Client: Which surface does my minibinder cover on this sensor histidine kinase from Acidisarcina polymorpha?

Target: MLQNAITKTGSLTARSFPNVPRNDPAPESLIAVGRMVAFISHDLRQPLSAILANAEFLSRSDLSEVQRFAYYQEIRRDIYRINELIGYLLECSKGR

Starting binder: MRRSSPAERAARRAAFQRADDALRNAMLDAIANEGDEDGREERRRAIRDAFEDLRRAARELDPEDREEARRHIEQRRRDVREYLYP

Computed backbone of the complex, before any changes:
């Protein structure tokens, strides 16, 4: 019990200065959520464009094996970034 | 030989992407907390620091990757203007 209360973070998370909870679904809150969605959506276009470009490079018949693997790795990286950005969008839809 | 191996190049590109992820997270935090004036300067400082880290990571990229990184950093400067300081 004692050691299980390692969440003494309750005292650590004692708001150094908590903002009073806002009781309004204020327009500013909706504007912030909309801006977050717009920014994340815009940021999604970069990795999507990169995937398309790298996939077109992979279709070439004159690639070395090293080049082919490098383009493949680039695509994987872009997909991970897309998944992370989608996570942010889902968080926005739930928390807001 | 002083040429980067594919693994070394990939590691440098990954470091650049991690620095960009940190900048994105700092920007998202600033957007989400725009109404909280108490932390505004701290959040702006975090964004500036993340830009410095991103530029540092860009300088460590192989030469053939630097032009793309420079364009990306310039786009991030526009993103700050568009989404944080309308």
């Amino acid at each position: 019990m004692l050691q299980n209360a390692i969440t003494k973070t309750g005292s650590l998370t004692a708001r150094s200065f908590p903002n009073v909870p806002r009781n309004d679904p204020a327009p500013e809150s909706l504007i912030a959520v909309g801006r977050m969605v717009a920014f994340i959506s815009h940021d999604l276009r970069q990795p999507l464009s990169a995937i398309l470009a790298n996939a077109e490079f992979l279709s070439r018949s004159d690639l070395s094996e090293v080049q082919r693997f490098a383009y493949y790795q680039e695509i994987r990286r872009d997909i991970y970034r897309i998944n992370e950005l989608i996570g942010y969008l889902l968080e926005c839809s739930k928390g807001r | 030989m002083r040429r980067s191996s594919p693994a070394e190049r990939a590691a440098r590109r990954a470091a650049f992407q991690r620095a960009d992820d940190a900048l994105r997270n700092a920007m998202l935090d600033a957007i989400a907390n725009e109404g909280d004036e108490d932390g505004r300067e701290e959040r702006r400082r975090a964004i500036r620091d993340a830009f410095e880290d991103l530029r540092r990571a860009a300088r460590e990229l192989d030469p053939e990757d630097r032009e793309e990184a420079r364009r990306h950093i310039e786009q991030r400067r526009r993103d700050v203007r568009e989404y944080l300081y309308p």

Consultant: It covers a helical face with a hydrophobic patch, formed by the target's M36, F39, I40, L85 and Y88, and bordered by the charged R35, D43, E74, R77, R81 and E84. The binder meets it mainly with helices 1 and 3. All structures and outcomes here are model predictions, plausible but untested by experiment.

Client: What happens with H72L, Q75V, D79L and Y83L in helix 3?

Consultant: The binder's H72 hydrogen-bonds to the target's Q46, and Q75 grazes H42. D79 rests on F39 near D43, while Y83 lies against A38, F39 and H42. This mutant ranks far lower, with no reliable binding pose. Losing polar groups and an aromatic ring together may be too much, but no single substitution can be blamed.

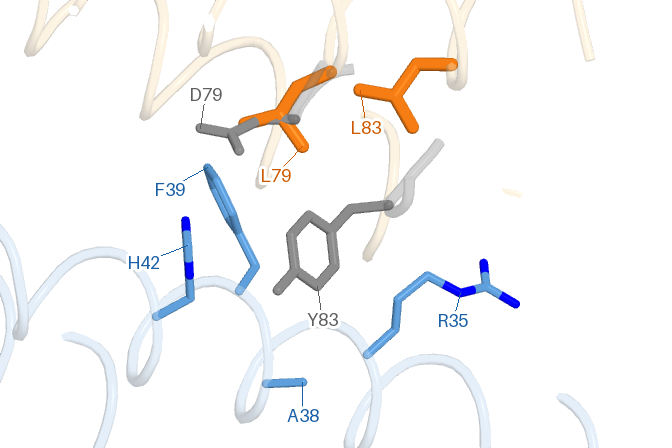
Y83L and D79L near the target's R35, A38, F39 and H42, with old side chains gray, new ones orange and target residues blue. These views use one predicted model apiece and draw its polar contacts as dashes; a bond that most other predictions lack is treated as absent in the text.

Client: How about A7G and Q17D in helix 1?

Consultant: A7 has no stable contact, and Q17 leans on the target's R81. Predicted affinity rises, making this mutant the parent, the design that further substitutions build on. D17 forms a salt bridge with the target's R77, as does the binder's E68. An acid plausibly suits this arginine-rich edge, though G7, still out of contact, could contribute.

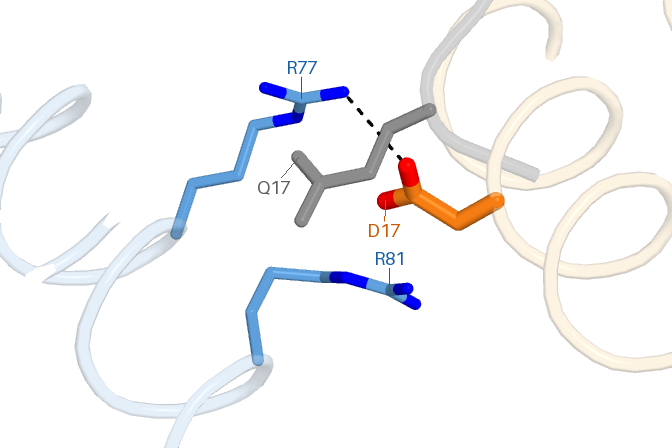
Q17D beside the target's R77 and R81.

Client: And R13N, M27Y, Y83M and L84Q?

Consultant: The binder's R13 pairs with the target's E74 and lies along R77. M27 and Y83 both touch F39, while the binder's L84 has no lasting contact. The mutant ranks much lower and cannot be placed with confidence. Removing a salt bridge while reshaping the packing around F39 may explain it.

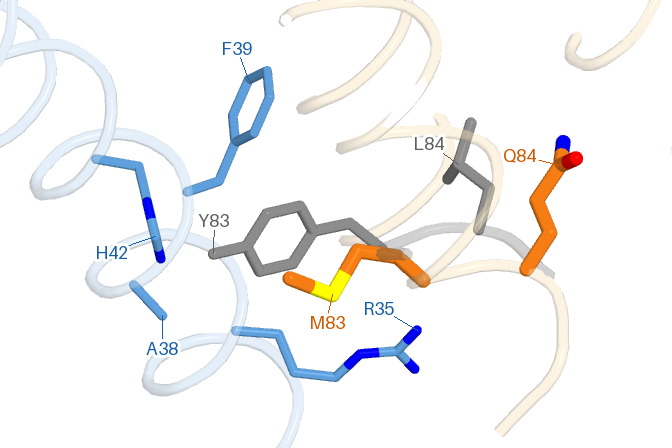
Y83M and L84Q near the target's R35, A38, F39 and H42.

Client: What do D21T, N25H, Q75S and Y83L do?

Consultant: In the parent, D21 pairs with the target's R81 but sits close to the like-charged E84. N25 hydrogen-bonds to Y88, Y83 touches F39, and Q75 makes no consistent contact. This mutant ranks higher and becomes the parent. In a shifted pose, T21 packs against E84, and H25 hydrogen-bonds to E84 while resting on Y88. S75 stays free, L83 only brushes R35, and the binder's H72 and D79 let go of Q46 and F39. Replacing repulsion at E84 with a hydrogen bond may help, but the credit belongs to the group.

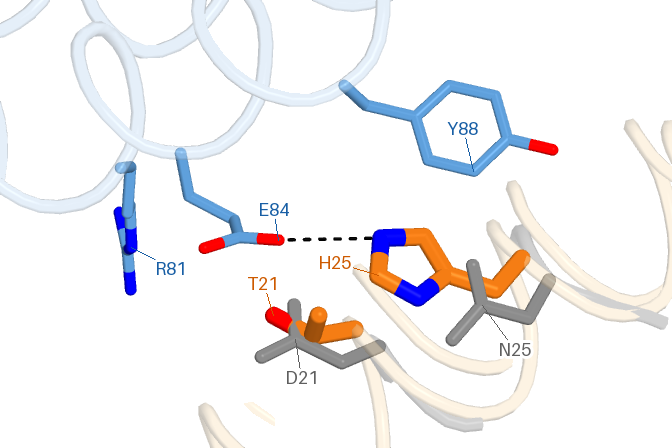
N25H and D21T with the target's R81, E84 and Y88.

Client: What about T21L, H25S, M27F and R76W?

Consultant: T21 and H25 meet the target's E84, H25 also touches Y88, M27 lies on F39, and R76 forms a salt bridge with D43. Predicted affinity falls sharply, and no dependable pose emerges. The mutant probably gives up polar partners for both target acids, and the new rings may crowd the interface.

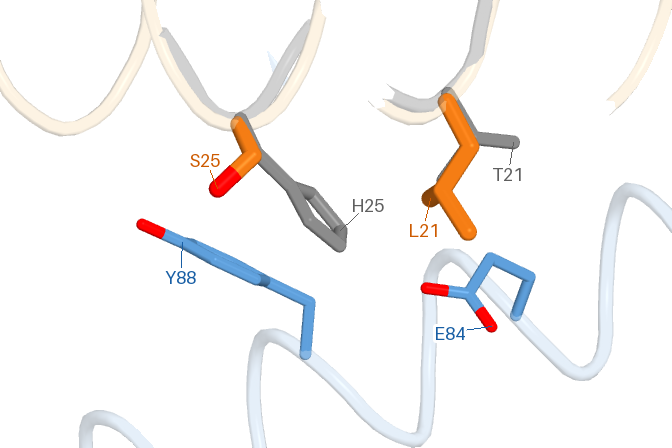
H25S and T21L near the target's E84 and Y88.

Client: Suppose we combine M27I with R44D?

Consultant: M27 sits against the target's F39, while R44, in helix 2, has no steady partner on the target. The pair ranks lower, so the parent stays. The pose moves, with the binder's I27, D79 and L83 all touching F39, but H25 loses its hydrogen bond to E84. That loss may outweigh the added packing.

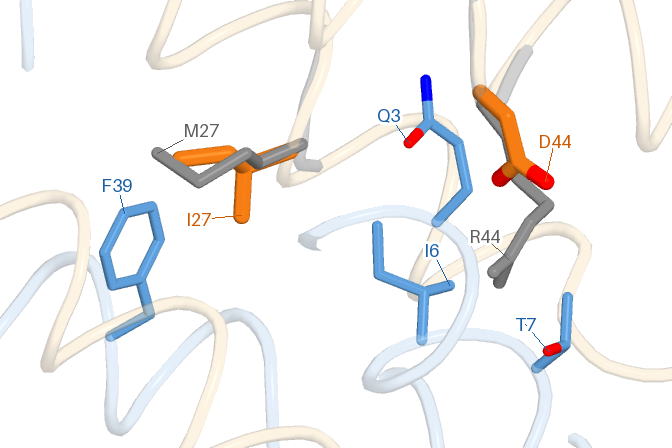
M27I and R44D, shown with the target's Q3, I6, T7 and F39.

Client: And M27I alone?

Consultant: This replaces the same methionine on the target's F39 and keeps the binder's R44. Predicted affinity rises, and the mutant is the new parent. I27 still touches F39, but the pose adjusts: the binder's R24 gains a hydrogen bond to the backbone of R81, and D79 leaves the like-charged D43, although R24 and R76 come nearer R81's positive charge. The stiffer, branched isoleucine may seat the helix better. The comparison also implicates R44D in the previous result, for reasons its contacts don't reveal.

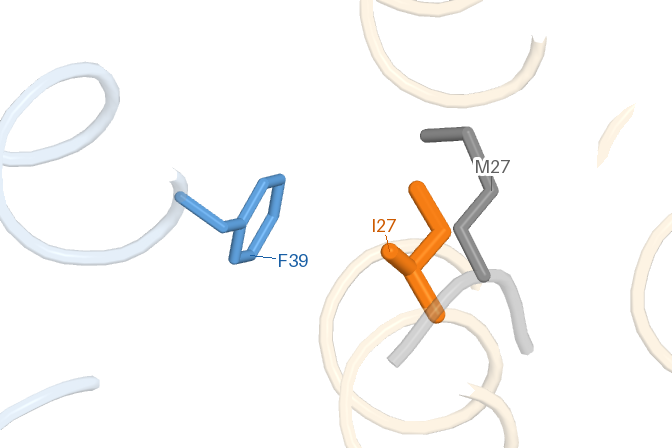
M27I against the target's F39.

Client: How do L28V and E34R fare?

Consultant: L28 nestles among the target's F39, I40 and Y88, and E34, in a binder loop, pairs with R35. The mutant ranks far below the parent, without a trustworthy pose. Valine may be too short for the patch, and arginine would face a like charge. Either could be responsible.

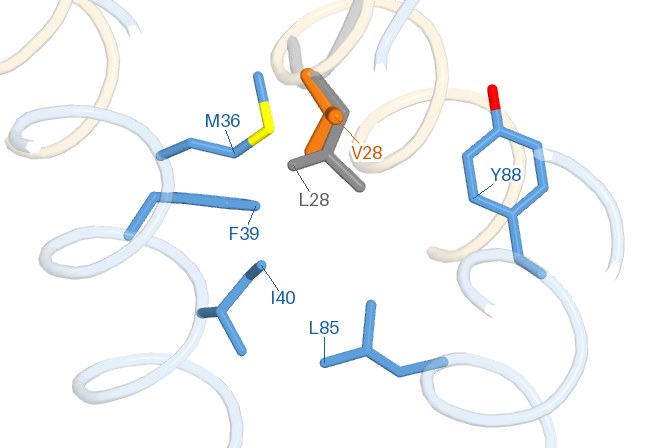
L28V among the target's M36, F39, I40, L85 and Y88.

Client: What of D17Q, H25N, I27M and G35D?

Consultant: D17 pairs with the target's R77, H25 meets E84 and Y88, and I27 touches F39. The binder's G35 is a loop residue without a stable contact. Predicted affinity falls steeply, and the binder's placement becomes uncertain. Three substitutions restore starting residues, so undoing earlier gains is a possible cause, though the added loop charge may matter too.

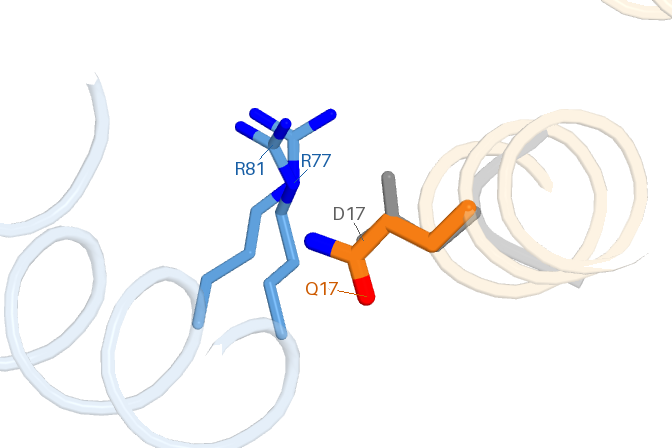
D17Q near the target's R77 and R81.

Client: What if we use T21H, I31R, E34D and L83E?

Consultant: T21 touches the target's E84, and the binder's I31 lies across the target's A32, R35, M36 and F39. E34 pairs with R35, and L83 now rests on F39. This ranks far lower, with no convincing pose. Charges at 31 and 83 probably sit poorly against a hydrophobic surface, but neither is tested alone.

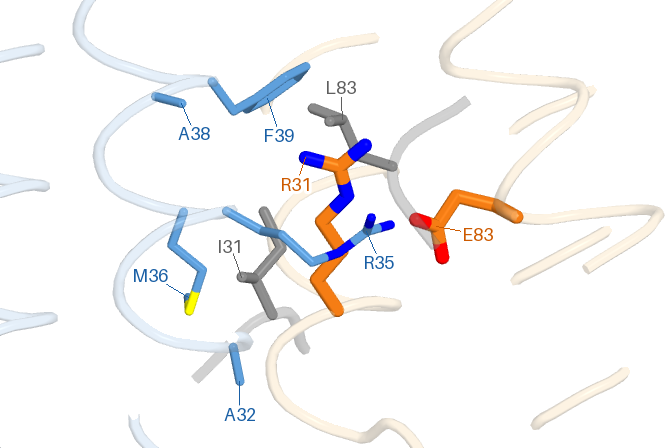
I31R and L83E by the target's A32, R35, M36, A38 and F39.

Client: And D17I with L83I?

Consultant: D17 holds the salt bridge to the target's R77, and L83 contacts F39. The result is a large fall in predicted affinity. In a shifted pose, I83 still meets F39 and I17 lies against R77 and R81, but isoleucine cannot pair with their charges. The binder's H25 gains a hydrogen bond to Y88, while T21 leaves E84 and R24 loses its backbone bond to R81. The extra hydrophobic contact apparently cannot replace the polar ones.

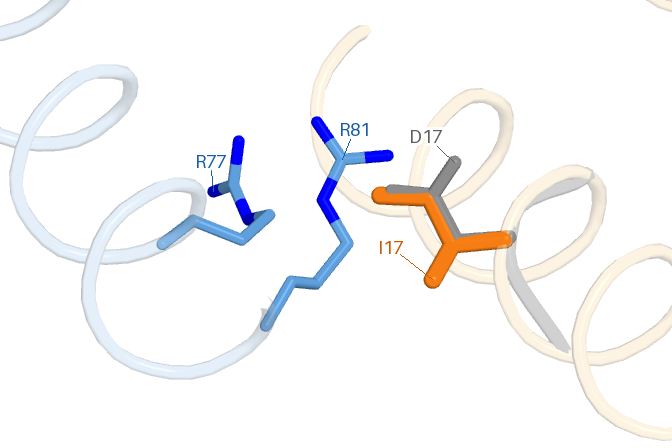
D17I beside the target's R77 and R81.

Client: What comes of G7A, H25N, I27M and L83F?

Consultant: G7 has no regular contact, H25 engages the target's E84 and Y88, and I27 and L83 both touch F39. The mutant ranks much lower. A7 stays free and M27 keeps F39, but N25 bonds to Y88 instead of E84, and F83 merely skims R35. The binder's T21 picks up a hydrogen bond to E84, yet R24 loses its bond to R81's backbone and D79 nears D43 again. These small losses may add up.

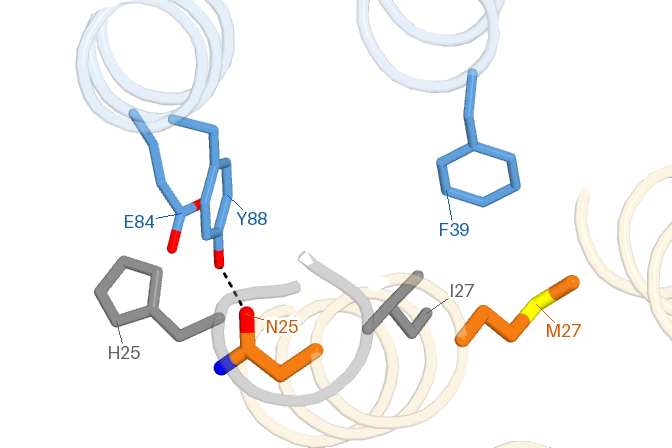
H25N and I27M with the target's F39, E84 and Y88.

Client: What does L28Q do by itself?

Consultant: It replaces the leucine lying among the target's F39, I40 and Y88. Predicted affinity falls a long way, and no credible pose remains. Burying a polar amide here is probably costly. Together with the valine mutant, this suggests the site needs both leucine's reach and its hydrophobicity.

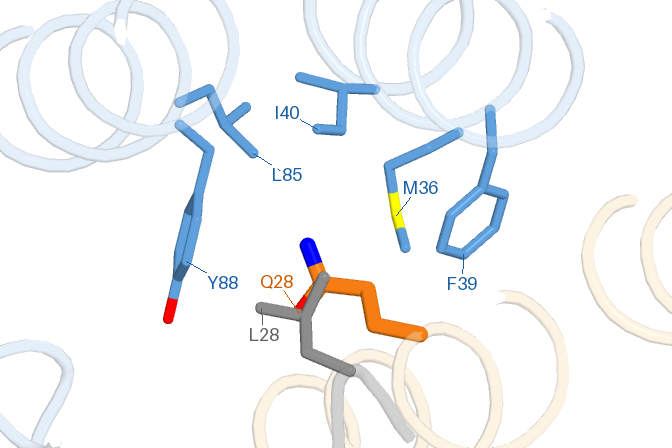
L28Q among the target's M36, F39, I40, L85 and Y88.

Client: How about H25N, I31M, A32L and E34S?

Consultant: H25 meets the target's E84 and Y88, the binder's I31 spans the target's A32, R35, M36 and F39, the binder's A32 grazes M36, and E34 pairs with R35. This mutant ranks lower. L32 reaches M36 and C92, but M31 keeps only M36 and F39, N25 makes a backbone hydrogen bond with Y88, and S34 finds no partner. The binder's R24 also loses its salt bridge to D43 and its bond to R81's backbone. The lost polar contacts likely outweigh the new packing.

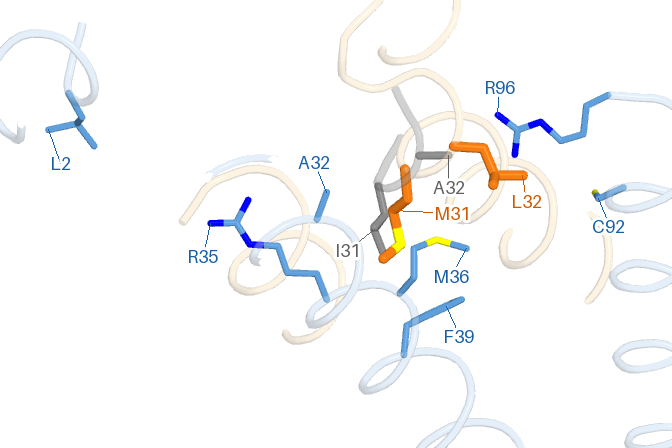
I31M and A32L near the target's A32, R35, M36, F39 and C92.

Client: What is the effect of R24A?

Consultant: The binder's R24 lies on the target's F39 and L85, forms salt bridges with D43 and E84, and hydrogen-bonds to R81's backbone. With alanine, predicted affinity falls heavily. A24 retains only F39, and elsewhere the binder's H25, I31 and E68 lose their contacts with E84, F39 and R77, respectively. Arginine seems to anchor the interface, its long stem covering hydrophobic surface while its tip reaches the acids.

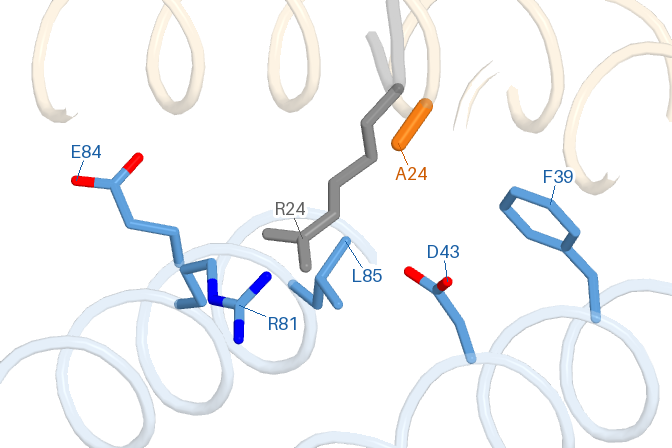
R24A with the target's F39, D43, R81, E84 and L85.

Client: And R76S?

Consultant: R76, in helix 3, pairs with the target's D43 while lying near the positive R81. The mutant ranks far lower. S76 makes no stable contact, the binder's D79 ends up near D43, and both R24 and H25 lose their bonds to E84. R76 probably offsets D43's charge and helps hold the neighboring contacts in place.

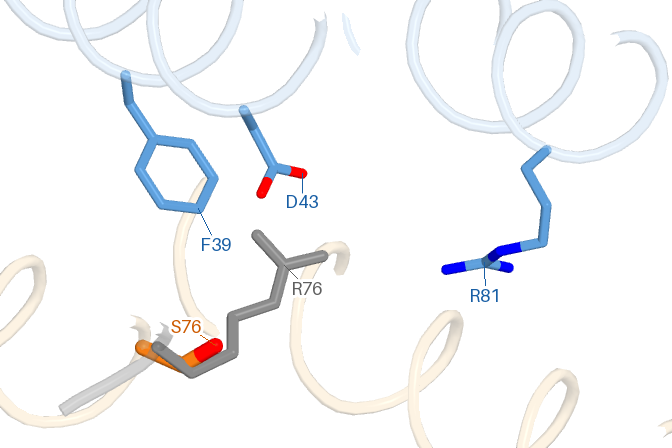
R76S near the target's F39, D43 and R81.

Client: Which design ranks highest overall?

Consultant: The one carrying A7G, Q17D, D21T, N25H, M27I, Q75S and Y83L. It ranks far above the start, with a confidently predicted interface.

Final binder: MRRSSPGERAARRAAFDRADTALRHAILDAIANEGDEDGREERRRAIRDAFEDLRRAARELDPEDREEARRHIESRRRDVRELLYP

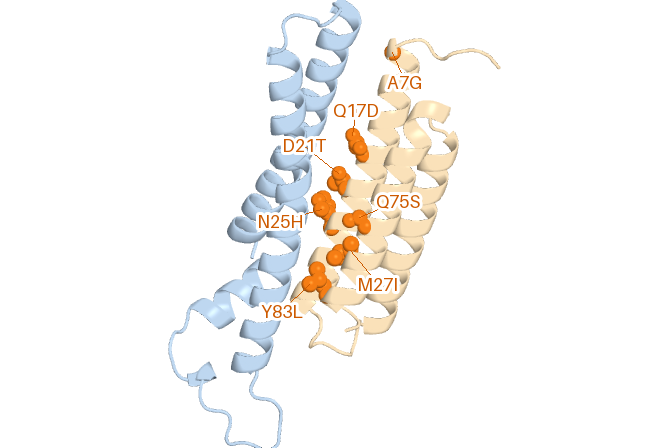
The final complex, with the target pale blue, the binder pale orange and side chains that differ from the start as orange spheres.

Client: So what does this target want from a binder?

Consultant: The predictions favor aliphatic side chains around the target's F39, surrounded by matching charges. Single substitutions give the clearest evidence: on the binder, leucine at 28 for the hydrophobic patch, isoleucine over methionine at 27, arginine at 24 for the target's D43 and E84, and arginine at 76 for D43.

Less certainly, since they change only in groups, the predictions favor I31 and L83 against the target's F39, D17 facing R77, neutral T21 and hydrogen-bonding H25 beside E84, R13 facing E74, and E34 facing R35. They argue against polar or charged residues on the hydrophobic patch, shortening either anchoring arginine, and trading salt bridges for extra hydrophobic contact.